# A helical minibinder against TsaE

The target is TsaE from Eubacteriales, a bacterial protein that helps make the threonylcarbamoyladenosine modification of tRNA.

Target sequence, which may cover just one domain: MQTLYKTNSPQETFELGEKLAQNLKGGEVICLYGELGAGKTVFAKGLGKGLGLKEEITSPTFTLIQEYELEGQELKFVHMDLYRLQRPEEAEVIGVTDYFKEENICLIEWPEIIQDLLPEERIEISIEGSGELPREIVFTAIKNLVE

Starting binder, 69 residues long: RRRRRASRRARRRRRRRRRRRAAYRRRLRRFRKRLREFQKRGKGRDLSDFLREIFAEFRQELAEFDRRQ

In silico complex, binder last:
């Protein structure tokens, strides 16, 4: 199932991330696609805010994976940025797929290099647009989310 | 007779692939173990610096592994 949103500012992109957070229960793997400057980090910050994180998240470009505890819950928010990986085997070294479990909500920026490692059940989010132009943001729910 | 030769070649290719996969997984396990040990006992060292080092070594080993094809 696909849903298209149009956002006309970074604030609207942030708010869209906040709205997605309200639908997450644990175990979701969210794949975030888009070119540099499309607004992936703005969306991610909104998602973190909507999940109730007190700290503002930043993309873990050099550390690759950052975990955040969701206070008062048995859940973690796991934020990944795979931009700097050069080979899919490197994702296996850091154990990316070990995080795909019920107690985690995973957000993966630049997931292209691990396409073959992604779970069948996932949410794909594409952000298109740049500069001052509006963004077109497409949400796609993949397999077993159809009821 | 021609079928027999083809079957032997197919079996040799399968065995070679299994050995190659096993060799790769052994290398992977070593690097994963090093990362886990760093995360438990990496006093005073920056994780980003450690990752840079370990990936440089891993890439070098992968390049050597690929050349043995």
């Amino acid at each position: 199932m696909q849903t298209l949103y149009k956002t006309n500012s970074p604030q609207e992109t942030f708010e869209l991330g906040e709205k997605l957070a309200q639908n997450l229960k644990g175990g979701e793997v969210i794949c975030l696609y888009g070119e540099l400057g499309a607004g992936k980090t703005v969306f991610a910050k909104g998602l973190g805010k909507g999940l109730g994180l007190k700290e503002e998240i930043t993309s873990p470009t050099f550390t690759l994976i950052q975990e955040y505890e969701l206070e008062g819950q048995e859940l973690k928010f796991v934020h990944m940025d795979l931009y700097r990986l050069q080979r899919p085997e490197e994702a296996e070294v850091i154990g990316v797929t070990d995080y795909f479990k019920e107690e985690n909500i995973c957000l993966i920026e630049w997931p292209e290099i691990i396409q073959d490692l992604l779970p069948e059940e996932r949410i794909e989010i594409s952000i298109e647009g740049s500069g001052e132009l509006p963004r077109e943001i497409v949400f796609t729910a993949i397999k077993n989310l159809v009821e | 007779r021609r079928r027999r030769r083809a079957s032997r070649r197919a079996r040799r290719r399968r065995r070679r692939r299994r050995r190659r996969r096993a060799a790769y997984r052994r290398r992977l396990r070593r690097f994963r173990k090093r990362l886990r040990e760093f995360q438990k006992r990496g006093k005073g060292r920056d994780l980003s610096d450690f990752l840079r080092e370990i990936f440089a070594e891993f890439r070098q080993e992968l390049a050597e592994f690929d050349r043995r094809q």

The site on the target combines helical residues (Glu89, Glu90, Glu92, Val93, Ile94 and Asp98) with loop residues (Phe62 to Leu64, Arg84 to Arg87, and Gly95). Two binder helices lie against it. Every structure and effect described here is a computational prediction, judged at the interface rather than measured. Each step makes one substitution in the current lead, the best design so far.

## Helix 2 and the loop around target Arg87

Step 1 is p.Leu62Gln, at a helix 2 leucine that rests against target Arg87 and Glu89. The predicted change in binding is a decrease. Gln62 finds no steady partner, and binder Phe31, Phe58 and Arg59 each lose some packing. Charged side chains have hydrocarbon stems, and leucine probably covers these better than a polar amide does.

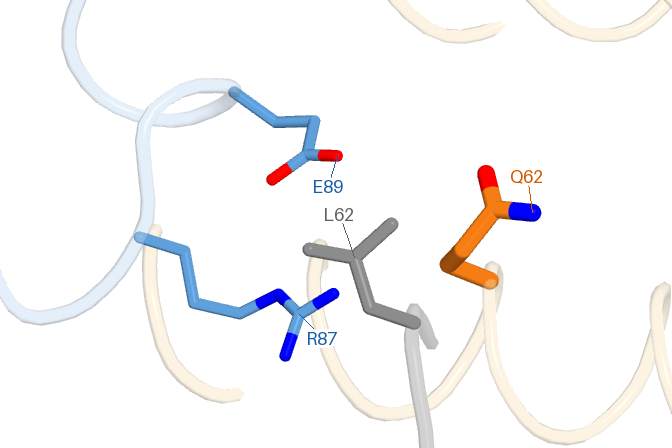
The p.Leu62Gln substitution beside target Arg87 and Glu89, with the old side chain gray, the new one orange and target residues blue. Throughout, dashed lines are the polar contacts of just the one model drawn; the text counts only contacts that most of the models share.

Step 2 is p.Arg59Tyr. This arginine lies along target Gln86 and Glu90, hydrogen bonding to the former and forming a salt bridge with the latter. With tyrosine, the binder is expected to bind much worse. No reliable pose emerges, but a rigid ring may fit poorly in this polar spot.

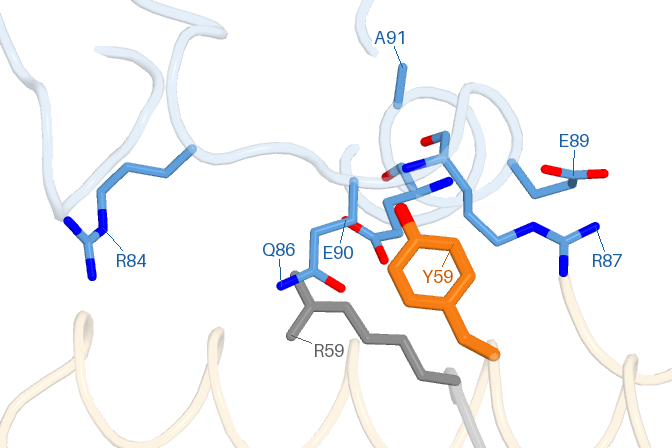
The p.Arg59Tyr variant laid onto the lead's pose, near target Gln86, Arg87 and Glu90.

Step 3, p.Asp66Gln, replaces an aspartate that forms a salt bridge with target Arg87. Computed binding is weakened relative to the current lead. Gln66 still hydrogen bonds to that arginine, so the likely cost is the missing negative charge.

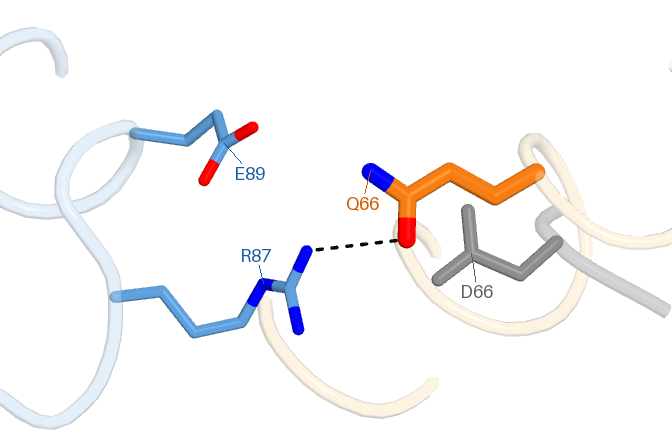
The p.Asp66Gln substitution with target Arg87 and Glu89.

## Helix 1 along the target's helical surface

Step 4 is p.Tyr24Asn. The binder's tyrosine leans on target Glu89 and hydrogen bonds to Glu92. The prediction is a decrease in binding. The variant's placement is uncertain; asparagine may be too short to supply the ring's surface and reach.

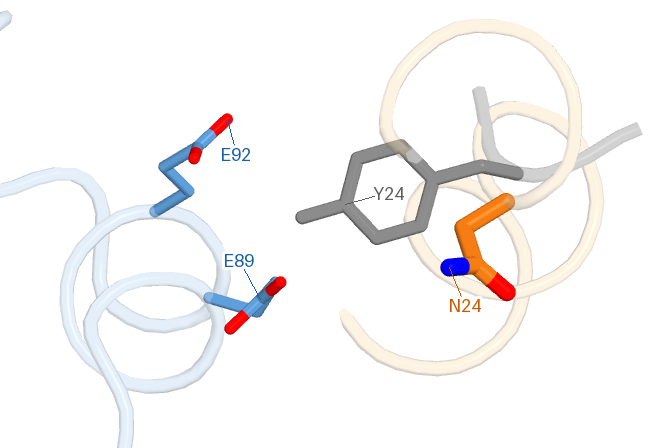
The p.Tyr24Asn substitution with target Glu89 and Glu92.

Step 5, p.Leu35Ile, changes a leucine that sits against target Ile94. With this isomer, the binder is expected to bind worse. Ile35 touches both Val93 and Ile94 on the target, while binder Ser48 loses contact with target Phe62. Branching nearer the backbone may alter how the helices settle, though the contacts give no clear explanation.

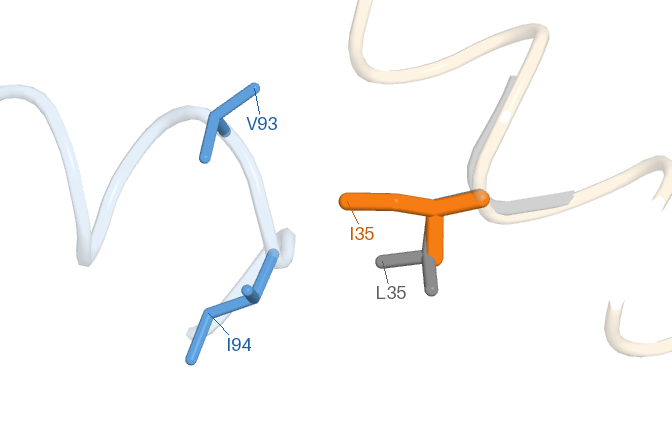
The p.Leu35Ile substitution with target Val93 and Ile94.

Step 6, p.Tyr24Ser, returns to the tyrosine that meets target Glu89 and Glu92. Modelled binding is weaker than the current lead's. The binder shifts, leaving Ser24 only grazing target Val93, Ile94, Gly95 and Asp98, and binder Ser48, Leu51 and Phe58 each lose packing. Both small polar replacements suggest that the tyrosine helps hold the binder in position.

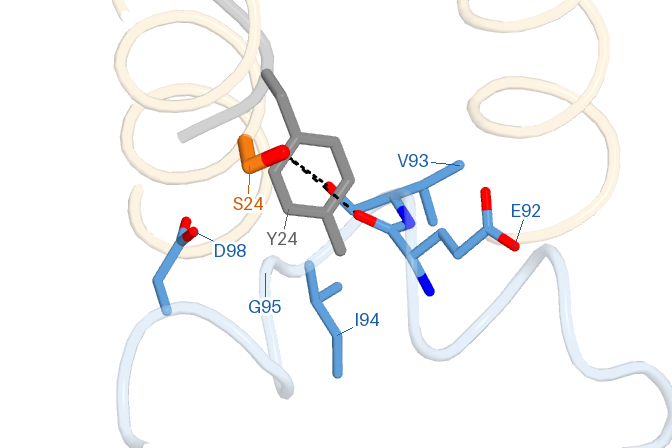
The p.Tyr24Ser substitution, with the old binder laid onto the new pose, near target Glu92, Val93, Ile94, Gly95 and Asp98.

## Around target Val93 and Ile94

Step 7 is p.Phe55His. This helix 2 ring nestles among target Leu64, Leu85, Glu90, Val93 and Ile94. The predicted change is a large decrease in binding. The model cannot place the variant with confidence. Histidine is smaller and more polar, and burying its nitrogens among mostly hydrophobic neighbours is probably costly.

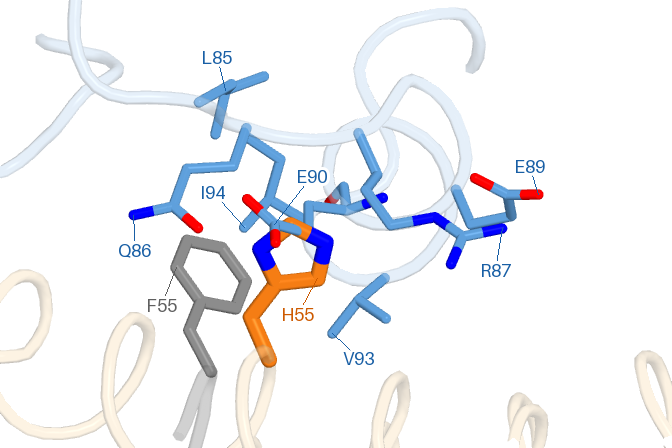
The p.Phe55His variant laid onto the lead's pose, near target Leu85, Glu90, Val93 and Ile94.

Step 8, p.Leu35Ala, shortens the binder leucine beside target Ile94. If it is made, the binder should bind worse, according to the model. The pose is uncertain, but a methyl group probably cannot reach Ile94. Together with the isoleucine result, this suggests that both length and shape matter here.

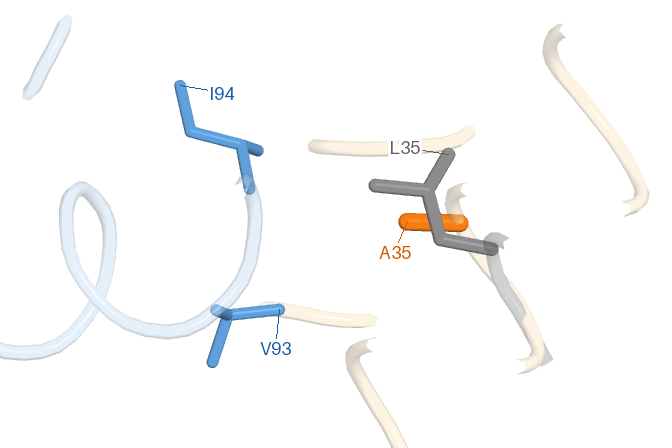
The p.Leu35Ala substitution with target Val93 and Ile94.

Step 9 is p.Arg32Tyr. On helix 1, this arginine hydrogen bonds to the backbone of target Glu92, lies against Val93 and forms a salt bridge with Asp98. Computed binding is greatly weakened relative to the current lead. There is no dependable pose to inspect, though tyrosine lacks the charge to pair with Asp98 and the flexibility to follow arginine's path.

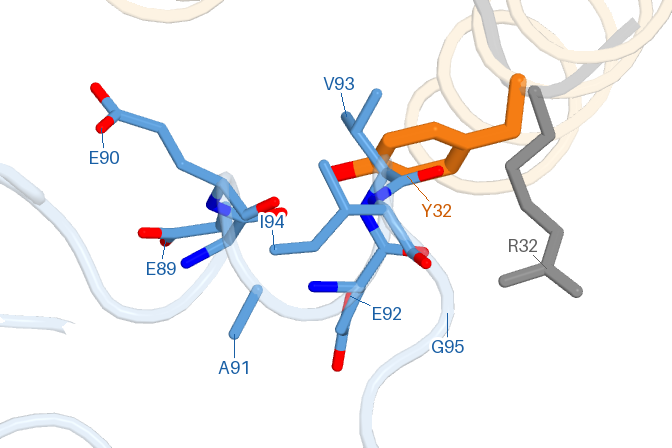
The p.Arg32Tyr variant laid onto the lead's pose, near target Glu92, Val93, Ile94 and Gly95.

## The salt bridges

Step 10, p.Arg59Asn, revisits the binder arginine that engages target Gln86 and Glu90. Predicted binding is essentially unchanged, and the lead stays. Asn59 hydrogen bonds to target Arg87 and Glu90. Meanwhile, binder Phe58 and Leu62 lose some packing, and Asp66 loses its salt bridge. The new bonds may offset these losses. Positive charge therefore seems optional at 59, and the trouble with tyrosine more likely lies in its bulk or shape.

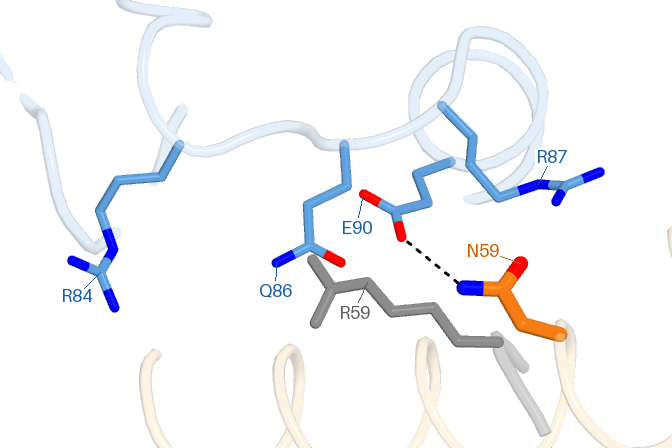
The p.Arg59Asn substitution with target Arg84, Gln86, Arg87 and Glu90.

Step 11 is p.Arg32Lys, at the arginine spanning target Glu92, Val93 and Asp98. With lysine, the binder is expected to bind worse. Its pose is unresolved. Since the charge is retained, arginine's longer reach and broad guanidinium group, which can donate hydrogen bonds in several directions, probably matter too.

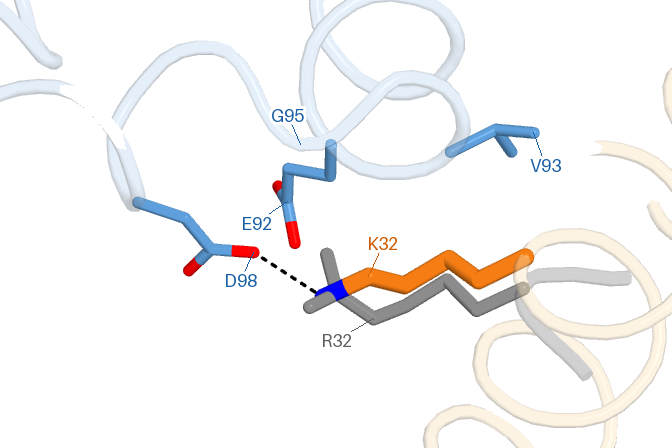
The p.Arg32Lys substitution with target Glu92, Val93, Gly95 and Asp98.

Step 12, p.Arg32Leu, puts a hydrocarbon in place of the same arginine, the partner of target Asp98 and the Glu92 backbone. Modelled binding falls far below the current lead's. Again no trustworthy pose appears. Leucine might cover target Val93 but can make neither polar interaction. Both uncharged replacements fare worse than lysine, consistent with a role for charge as well as geometry.

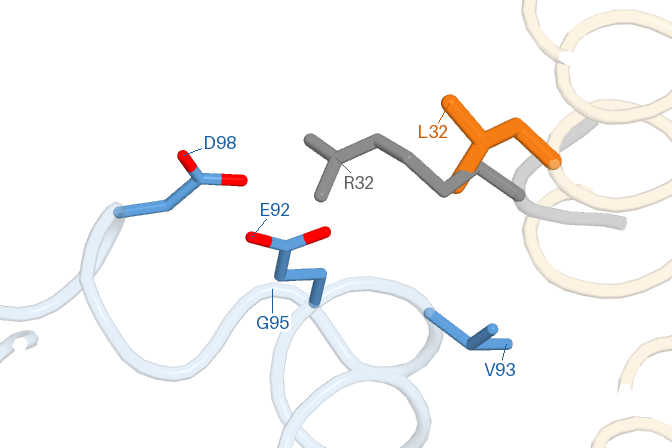
The p.Arg32Leu variant laid onto the lead's pose, near target Glu92, Val93, Gly95 and Asp98.

Step 13 is p.Asp66Trp, at the binder aspartate paired with target Arg87. The prediction is a large decrease in binding. The complex is too uncertain to read contacts from. Tryptophan removes the charge, as glutamine does, and its bulk may add a further penalty.

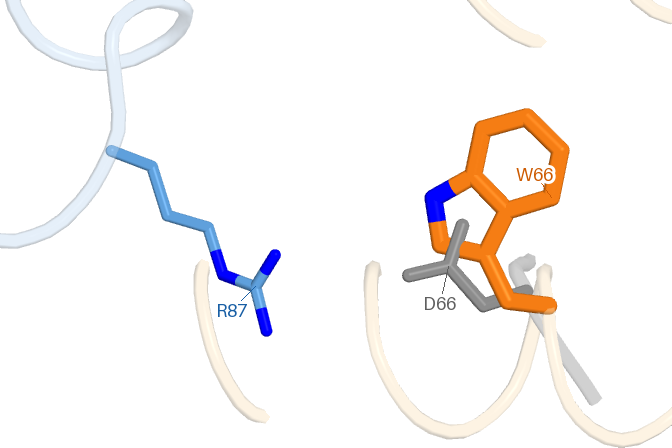
The p.Asp66Trp substitution with target Arg87.

## Near target Glu89 and outward

Step 14, p.Phe58Tyr, adds a hydroxyl to a helix 2 ring that contacts target Glu89, Glu90 and Val93. The resulting binder is expected to bind much worse. No convincing pose is found. There may be no room for the hydroxyl, or it may be buried without a partner.

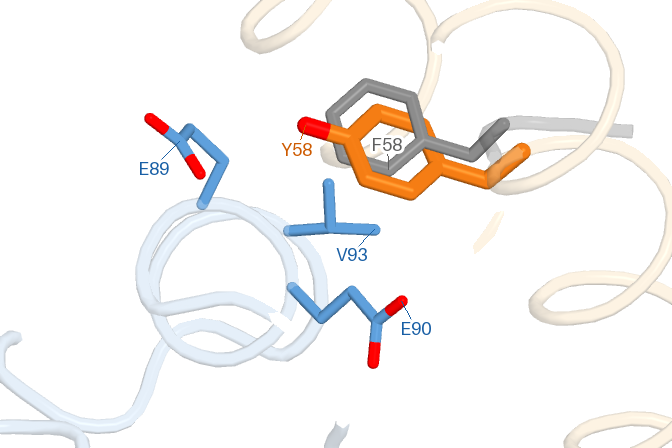
The p.Phe58Tyr substitution with target Glu89, Glu90 and Val93.

Step 15 is p.Leu28Val, at a helix 1 leucine lying against target Glu92 and Val93. Computed binding is improved, and this variant becomes the current lead. Val28 keeps those neighbours and adds target Glu89. Binder Arg59 gains a hydrogen bond to the backbone of target Arg84, while Tyr24 loses its bond to target Glu92. The shorter side chain may let the binder seat more snugly.

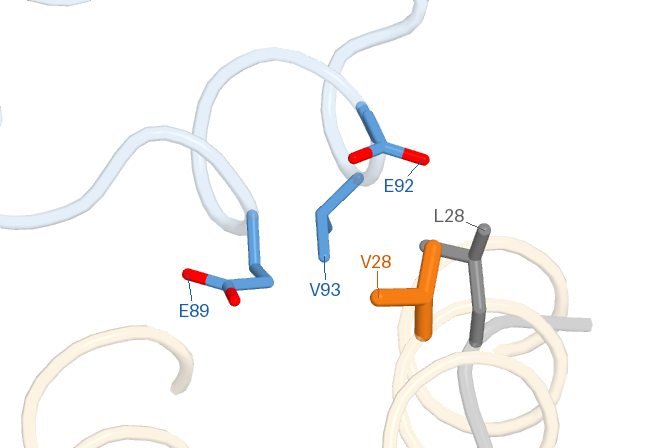
The p.Leu28Val substitution with target Glu89, Glu92 and Val93.

Step 16 repeats p.Leu62Gln in the Val28 lead, where binder Leu62 rests on target Arg87. The predicted change is a large decrease in binding. Gln62 only brushes that arginine. Binder Tyr24 regains contact with target Glu92, but Val28 loses Glu89, Phe58 loses Glu90, and Arg32 loses its bond to the Glu92 backbone. In both backgrounds, leucine appears to steady contacts beyond its own.

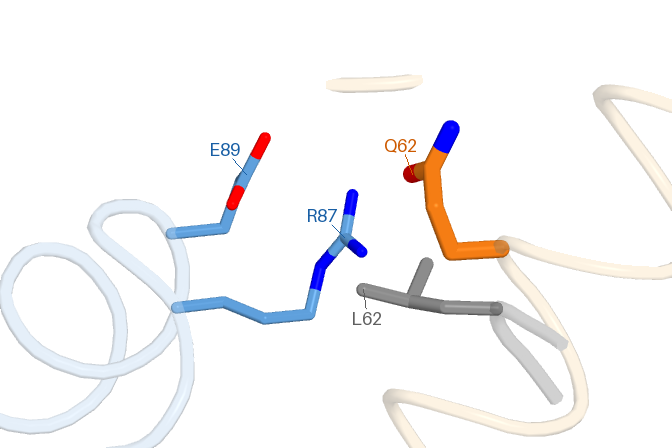
The p.Leu62Gln substitution in the Val28 design, with target Arg87 and Glu89.

Step 17 is p.Phe58Leu, replacing the binder ring that meets target Glu89, Glu90 and Val93. With leucine, the binder is expected to bind better, so this substitution joins Val28 in the current lead. Leu58 keeps the glutamates but no longer touches Val93, and binder Arg59 loses its bond to the target Arg84 backbone. These losses do not explain the gain. A tight space that suits a smaller nonpolar side chain would fit both this result and the tyrosine one.

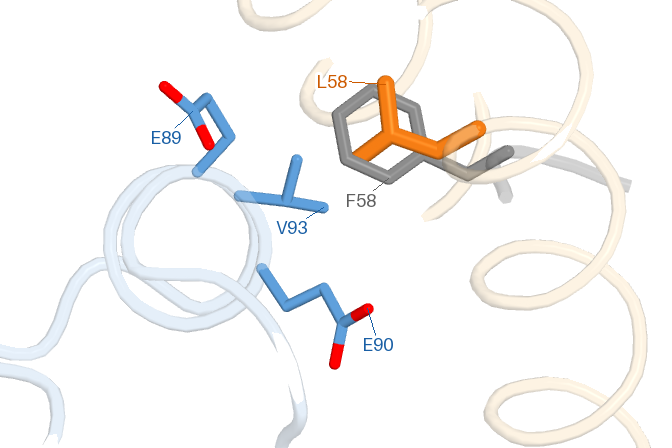
The p.Phe58Leu substitution with target Glu89, Glu90 and Val93.

Step 18, p.Lys33Ala, changes a helix 1 lysine with no lasting target contact. Modelled binding is about level with the current lead's, and the substitution is not kept. Ala33 also stays clear of the target, which probably explains the indifference.

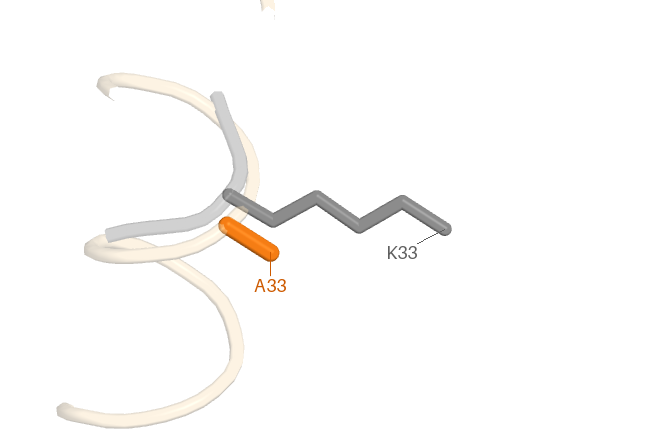
The p.Lys33Ala substitution, with no target residue near enough to be drawn.

## The whole interface

The best design carries p.Leu28Val and p.Phe58Leu. It is predicted to bind far better than the starting binder, and its interface is modelled with confidence.

Final binder: RRRRRASRRARRRRRRRRRRRAAYRRRVRRFRKRLREFQKRGKGRDLSDFLREIFAELRQELAEFDRRQ

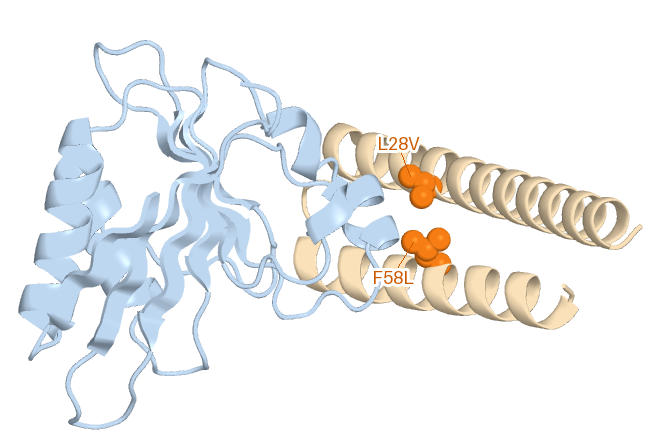
The final complex, with the target pale blue, the binder pale orange and the side chains changed by p.Leu28Val and p.Phe58Leu as orange spheres.

The predictions favor a hydrophobic centre, with binder Phe55 set among target Leu64, Leu85, Val93 and Ile94, and binder Leu35 beside Val93 and Ile94. Binder Phe31 also covers target Val93, while Leu47, Ser48 and Leu51 meet the target's Phe62 to Leu64 loop, though these positions are untested. Against the target's glutamates, the models prefer modest nonpolar side chains, valine at binder position 28 and leucine at 58, with Leu62 reaching target Arg87 and Glu89.

Among the binder's polar residues, the predictions favor Arg32 for target Asp98 and the Glu92 backbone. They also favor the long reach of Tyr24, which finishes against target Glu89 and hydrogen bonded to Arg87. Binder position 59 accepts arginine or asparagine facing target Glu90. Aspartate is preferred at 66, although its salt bridge is not among the final design's contacts.

The changes the predictions argue against are polar groups at binder positions 55, 58 and 62, bulky rings at 59 and 66, small side chains at 24, isoleucine or alanine at 35, and any of the tested replacements for Arg32, even lysine.